# Shaping a minibinder against ribosome-binding factor A

The starting design is a helical minibinder of 69 residues that has no reliably predicted seat on its target, ribosome-binding factor A from Dehalococcoides mccartyi. All structures and binding effects here come from computer-modelled interfaces, not from measurements.

Target sequence: MSRRIKKLNQLFRADISALLQKEIRDPRLDTLLSVNEVDISEDMRHANVYVSHLAGDEHKDEILAALNAAAGFFRTEIAKKTDIRYMPVFHFVWDITIERGVRLNTLIDQVIHHQPED

Starting binder: SRRREALKRAYLRLEEIARRNGASLAAAEDFFLRMARAVAGDDEEERRVRRSEARSPELREIYEELRAQ

The two are predicted to dock like this:
């Protein structure tokens, strides 16, 4: 995977997450929903967007239906602020990976880094 | 510090919820960061957190304990 695609994956993950928080008002798409990873295809025509929900998969089908129905909105909004020739089509899929690592102390430091503990 | 310990406690409880529900640990991390931003004064995040916790007394308890610190 090229360095450019890795950067775009991170950018799109952040942008989709922000749009979900600020612009989407569908009650099925609440704050327990997480955008975990974006995987842009090599030809840049498609991107898989991996999501999970803190409460589990009880409403998985409804969540994915709502996200995929809104895929055009995400694509259009991100295209406005991304300088690329072709914006990939987004496909939302459920993330079944449970081994995504968490560095607890790094996470805590992120929250309080501007206020030293001592 | 008390705040650092409270943050650790809140995260570990969210992690346990994720494991119990078969959810990705990224979901626990994301909600934790949203709670922390809400406690730090982001009113929009607090409104969103409050809507999500209305359906979960456990999440409400975690958030209120974090706010108390």
């Amino acid at each position: 995977m090229s360095r450019r695609i890795k950067k775009l994956n991170q950018l799109f993950r952040a942008d989709i997450s922000a749009l979900l928080q600020k612009e989407i008002r569908d009650p099925r798409l609440d704050t327990l929903l997480s955008v975990n990873e974006v995987d842009i295809s090599e030809d840049m025509r498609h991107a898989n967007v991996y999501v999970s929900h803190l409460a589990g998969d009880e409403h998985k089908d409804e969540i994915l239906a709502a996200l995929n129905a809104a895929a055009g909105f995400f694509r259009t909004e991100i295209a406005k602020k991304t300088d690329i020739r072709y914006m990939p089509v987004f496909h939302f899929v459920w993330d079944i990976t449970i081994e995504r690592g968490v560095r607890l102390n790094t996470l805590i430091d992120q929250v309080i880094h501007h206020q030293p503990e001592d | 510090s008390r705040r650092r310990e409270a943050l650790k406690r809140a995260y570990l409880r969210l992690e346990e919820i994720a494991r119990r529900n078969g959810a990705s640990l990224a979901a626990a991390e994301d909600f934790f960061l949203r709670m922390a931003r809400a406690v730090a004064g982001d009113d929009e995040e607090e409104r969103r957190v409050r809507r999500s916790e209305a359906r979960s007394p456990e999440l409400r308890e975690i958030y209120e304990e974090l706010r108390a610190q």

Each variant is built on the working design, the best one so far, and compared with it.

## The first two helices and the target's helical face

Does L12->S do anything to binding at all?

Yes, it is predicted to strengthen it. With a small polar serine replacing leucine in helix 1, the binder takes up a defined pose. The serine has no lasting contact with the target, so the benefit is presumably indirect. This variant becomes the working design.

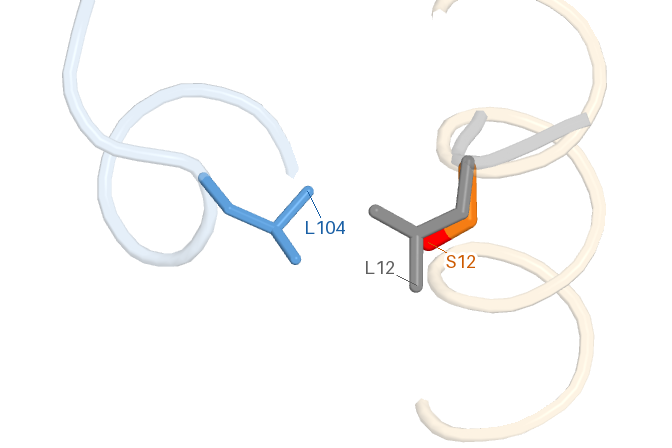
L12->S is shown near target L104, with the old side chain gray, the new one orange and the target's residues blue. Throughout, dashed lines are the polar contacts of just the one model drawn; the discussion ignores those that don't recur across predictions.

Is R3->T + L33->K an upgrade?

No, it is predicted to be more of a sidegrade. In helix 1, binder R3 gives up a hydrogen bond to target Q115, and in helix 2, binder L33 gives up packing against target L107. Neither replacement steadily touches the target, which suggests that both contacts are dispensable here. The working design stays as it is.

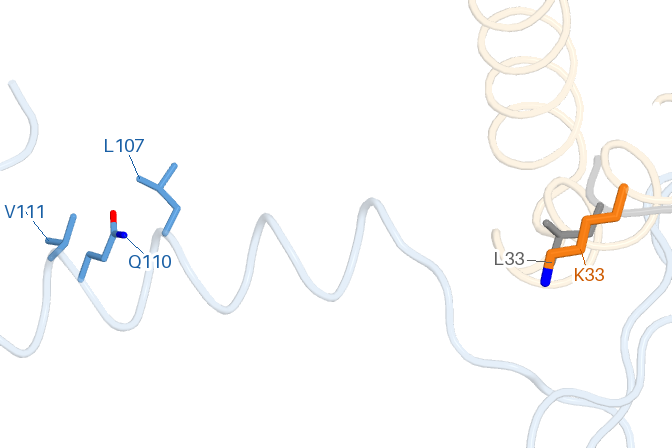
L33->K is shown with target L107, Q110 and V111.

What impact does R4->Y + Y11->L have on binding strength?

Predicted strength increases. In helix 1, binder R4 lies against target I108 and I112 and forms a salt bridge with D109. Tyrosine keeps the I108 contact and hydrogen-bonds to target N105. Binder L11 meets target L104 and L107 as Y11 does, and may fit these nonpolar neighbours more neatly. Elsewhere, binder F32 loses contact with target I108, and binder R55 loses its salt bridge to target D30. Neither change can be credited alone, and both are carried forward.

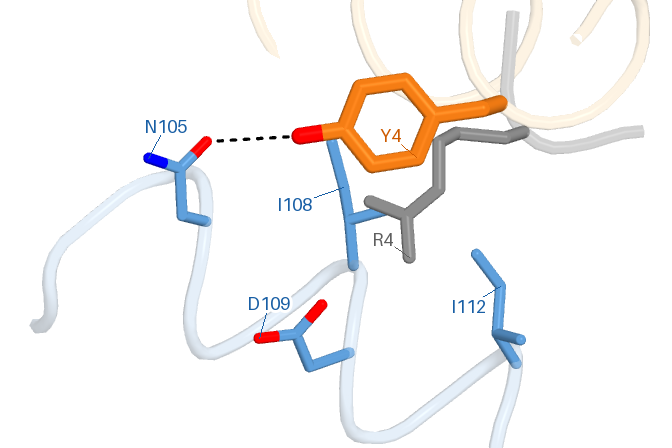
R4->Y is shown with target N105, I108, D109 and I112.

Is L33->F good or bad news for binding?

It is predicted to be bad news. The binder's leucine rests on target L107, whereas phenylalanine meets target V111 instead. Since lysine is tolerated here alongside R3->T, losing L107 is unlikely to be the whole explanation. A rigid ring may be harder to accommodate than a flexible chain. Leucine stays.

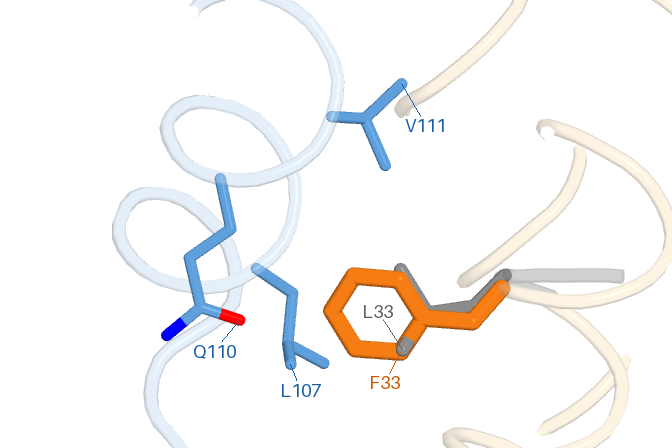
L33->F is shown with target L107, Q110 and V111.

## Around the target's strands and neighbouring surfaces

Weaker or stronger: the binder with N21->W + D30->Q?

Weaker, in the model. Binder N21, in helix 1, hydrogen-bonds to the backbone of target L54 and touches A55; tryptophan touches both but lacks the bond. Binder D30, in helix 2, hydrogen-bonds to target S34, while glutamine rests against target N36.

The pose also shifts. Binder E29 gains a salt bridge to target R103, binder R34 trades contact with target Q21 for a bond to the target's L33 backbone, and binder R48 lets go of target T31. The lost hydrogen bonds may help position the binder, but the two changes cannot be judged separately. Neither is kept.

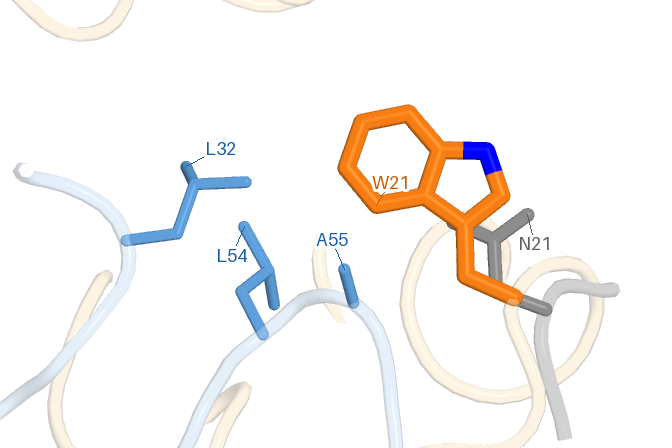
N21->W is shown with target L32, L54 and A55, the old binder laid onto the new pose.

Which binds more tightly, the A36->P variant or the working design?

The working design, by a wide predicted margin. Binder A36 sits against target V111, and with proline no dependable pose emerges. Proline lacks the backbone amide hydrogen that helices rely on, so it probably distorts helix 2.

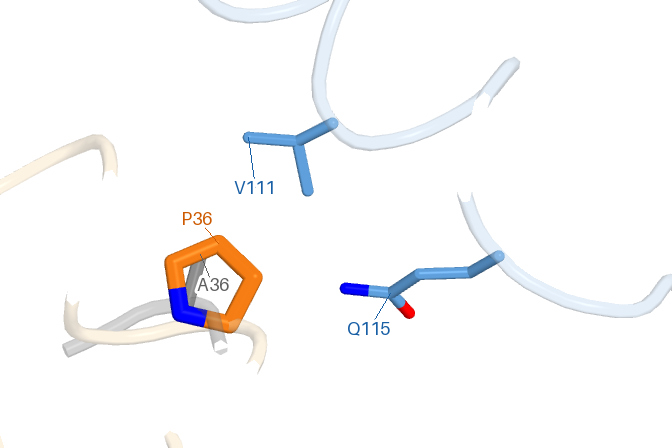
A36->P is shown with target V111 and Q115, the variant laid onto the earlier pose.

Does D30->P make any difference to binding?

Yes, it is predicted to weaken it greatly. Binder D30 both touches and hydrogen-bonds to target S34, whereas the proline variant has no settled placement. Proline cannot supply that side-chain bond and may also bend helix 2, which could explain why it fares worse than the variant carrying glutamine here. Aspartate stays.

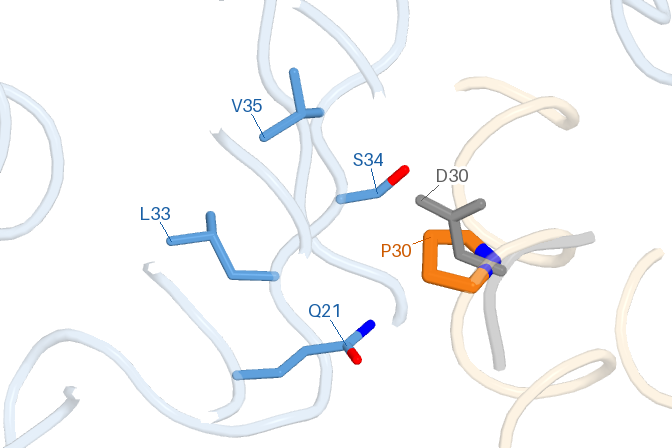
D30->P is shown with target Q21, L33, S34 and V35.

Is R19->E an upgrade?

No, it is a predicted downgrade, and it is dropped. Neither side chain at this helix 1 position steadily contacts the target, though the backbone of binder R48 loses a hydrogen bond to target T31. The charge reversal may act at a distance, but the local contacts do not explain the result.

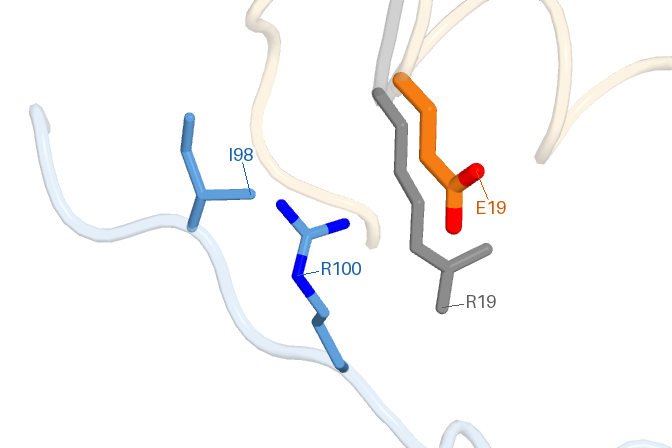
R19->E is shown with target I98 and R100.

How does A27->E affect binding strength?

Predicted strength falls sharply. Binder A27, in helix 2, nestles against target L54, and glutamate leaves the pose uncertain. A longer, charged side chain probably finds neither room nor a polar partner at this nonpolar contact. Alanine stays.

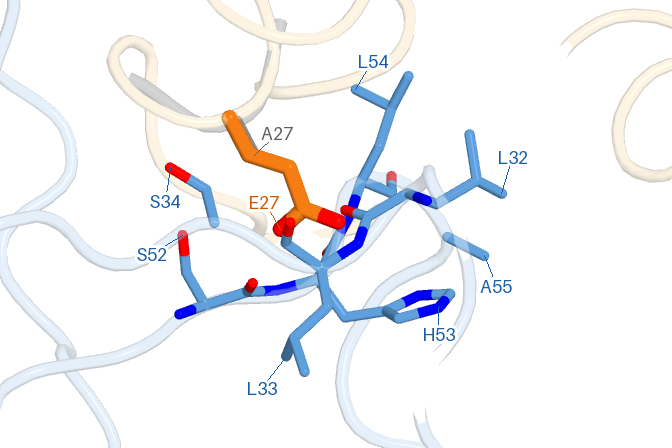
A27->E is shown with target L32 to S34 and S52 to A55, the variant laid onto the earlier pose.

Would I17->M be good or bad news for binding?

Bad news, according to the prediction. Both side chains reach from helix 1 to target L54, so the contacts alone give no reason. Branched isoleucine may offer a firmer surface than flexible methionine, and it is retained.

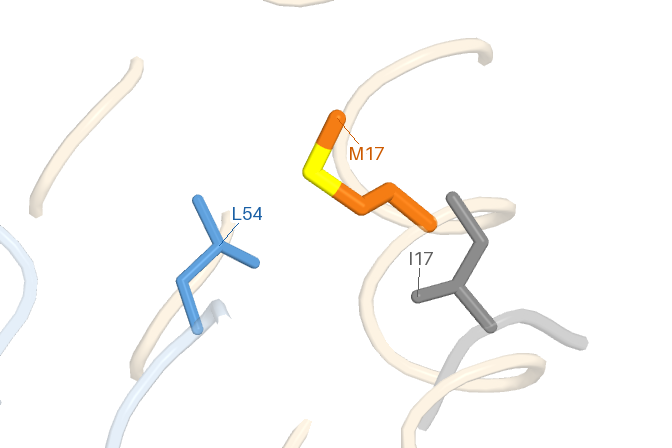
I17->M is shown with target L54.

Is the binder weaker or stronger with F31->R?

It is predicted to be far weaker. From helix 2, binder F31 covers target T31, L32 and L54, while the arginine variant finds no convincing pose. This largely nonpolar patch seems to suit an aromatic ring much better than a charge that is costly to bury. Phenylalanine stays.

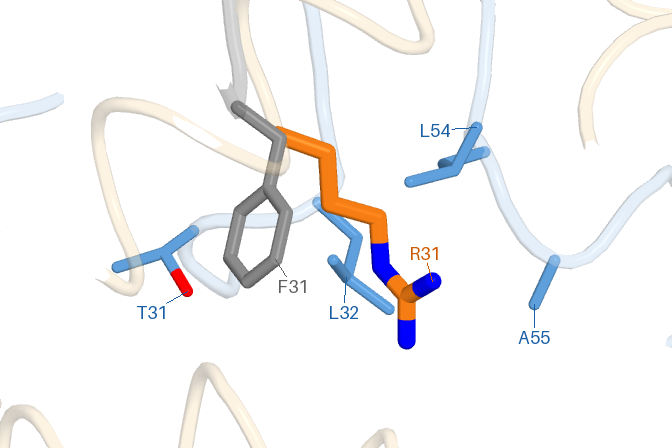
F31->R is shown with target T31, L32, L54 and A55, the variant laid onto the earlier pose.

## The target's loops and the flanks of the interface

Between the E45->M variant and the working design, which holds the target more tightly?

The variant, and the predicted gain is large. Binder E45, in helix 3, has no stable target contact, and methionine only grazes target T31. Elsewhere, the binder's S24 backbone hydrogen-bonds to target S52, binder A27 meets that same serine, and binder R34 bonds to the target's L33 backbone. The backbone bond from binder R48 to target T31 is lost. Methionine's own contact seems too slight to explain the gain, which may reflect better seating overall. The change is carried forward.

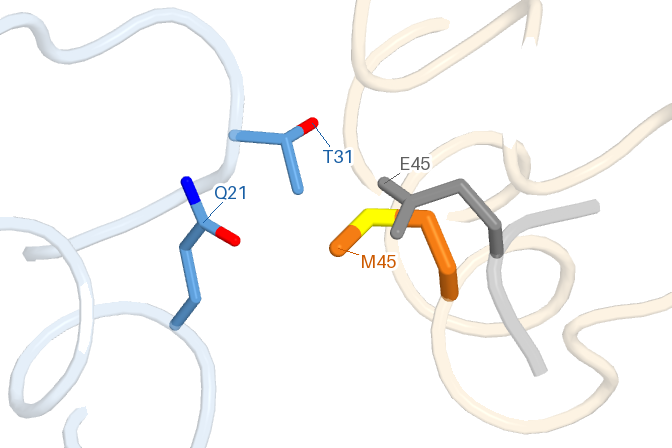
E45->M is shown with target Q21 and T31.

Does R48->Q + L59->R do anything to binding?

Yes, it greatly weakens predicted binding. Binder R48, in helix 3, hydrogen-bonds to the backbones of target Q21 and L29 and lies against Q21 and T31. Glutamine keeps only the Q21 bond and the T31 contact. In helix 4, binder R59 still meets target L32, but puts a charge where leucine offers a nonpolar match. Binder S24 and A27 also lose target S52, and the binder's own S52 loses its bond to the target's T31 backbone. Either change could be responsible, and neither is kept.

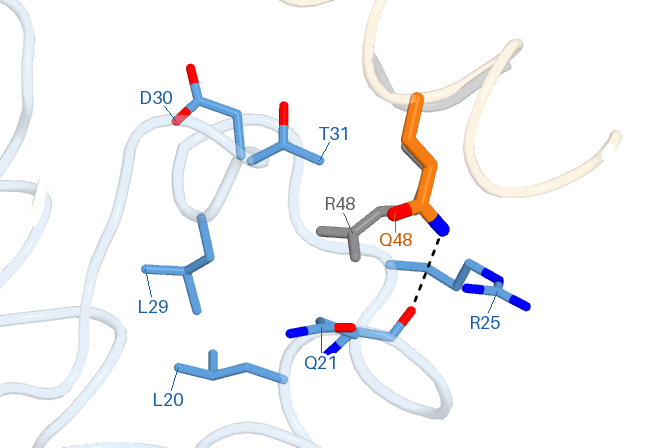
R48->Q is shown with target L20, Q21, R25, L29, D30 and T31.

Is K8->Y + S24->Q an upgrade?

No, it is a large predicted downgrade. Binder K8, in helix 1, touches target I108, and tyrosine adds target L104. Binder S24, in a loop, hydrogen-bonds to target N36 and, through its backbone, to target S52. Glutamine instead lies against target S52, D95 and E99 and bonds to the T97 backbone. Binder A27 moves from target S52 to H53, and binder R48 comes near the like-charged target R25. Lost bonds and repulsion may outweigh the added packing, though neither change is tested alone. Both are dropped.

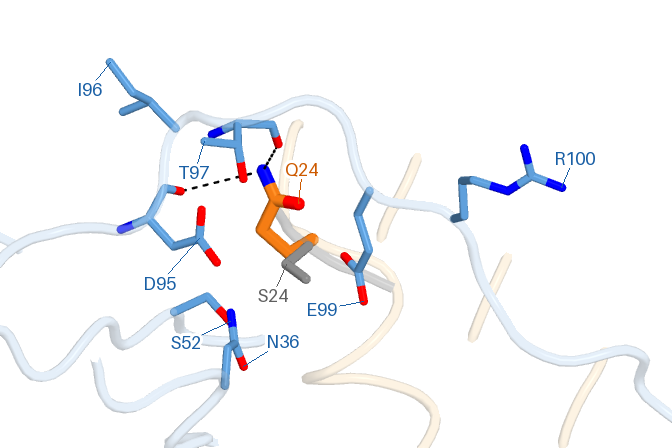
S24->Q is shown with target N36, S52, D95, T97 and E99.

What is the impact of S56->R on binding strength?

Computed strength increases. Binder S56, in a loop, has no regular contact with the target, while arginine reaches target L32, probably using the nonpolar stretch of its long side chain. Binder S24 and A27 lose target S52 here too, so those contacts appear not to be essential. The change joins the working design.

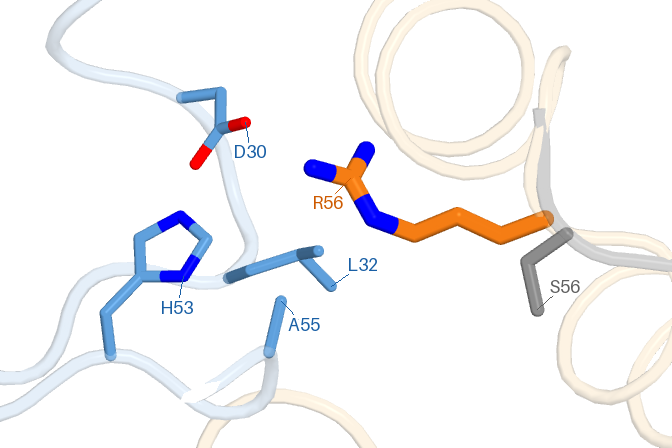
S56->R is shown with target D30, L32, H53 and A55.

Is L7->Q good or bad news for the binder?

It is very bad news for predicted binding. Binder L7, in helix 1, fits against target I108, V111 and I112, and with glutamine the binder cannot be placed reliably. A polar amide is probably a poor match for this hydrophobic cluster. Leucine stays.

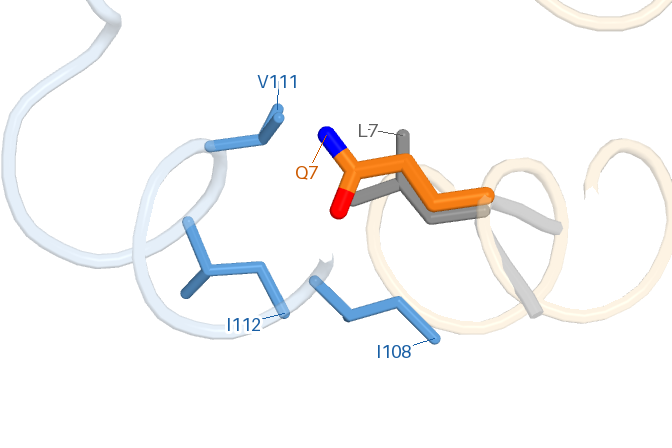
L7->Q is shown with target I108, V111 and I112, the variant laid onto the earlier pose.

## The whole interface

The best design carries R4->Y + Y11->L + L12->S + E45->M + S56->R. It has a confidently modelled interface and is predicted to bind far better than the start.

Final binder: SRRYEALKRALSRLEEIARRNGASLAAAEDFFLRMARAVAGDDEMERRVRRSEARRPELREIYEELRAQ

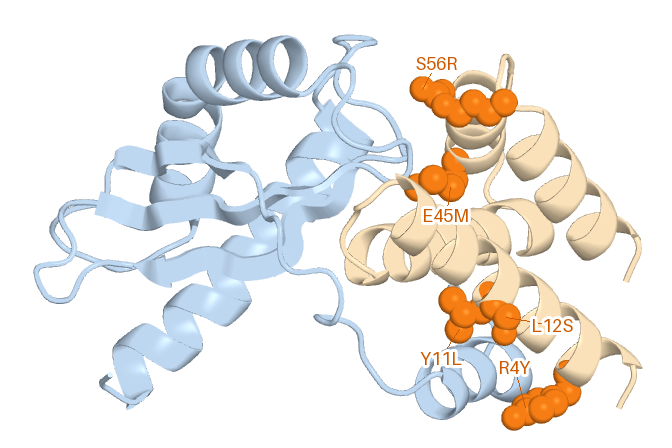
The final complex is shown with the target pale blue, the binder pale orange and the side chains that differ from the start as orange spheres.

The predictions favor nonpolar cover for the target helix from L104 to I112, supplied by binder Y4, L7, L11, F32 and A36. Around target L54, they favor a small alanine at binder position 27, an aromatic ring at 31, and isoleucine over methionine at 17. Near target T31 and L32, they favor methionine at binder position 45 and arginine at 56, while serine at 12 seems to help indirectly.

The favored designs also keep the hydrogen-bonding binder residues N21, S24, D30 and R48 and the nonpolar L59, although the evidence for these comes mostly from paired changes. The predictions disfavor proline in helix 2, charged or polar side chains at binder positions 7, 27 and 31, phenylalanine at 33, and charge reversal at 19.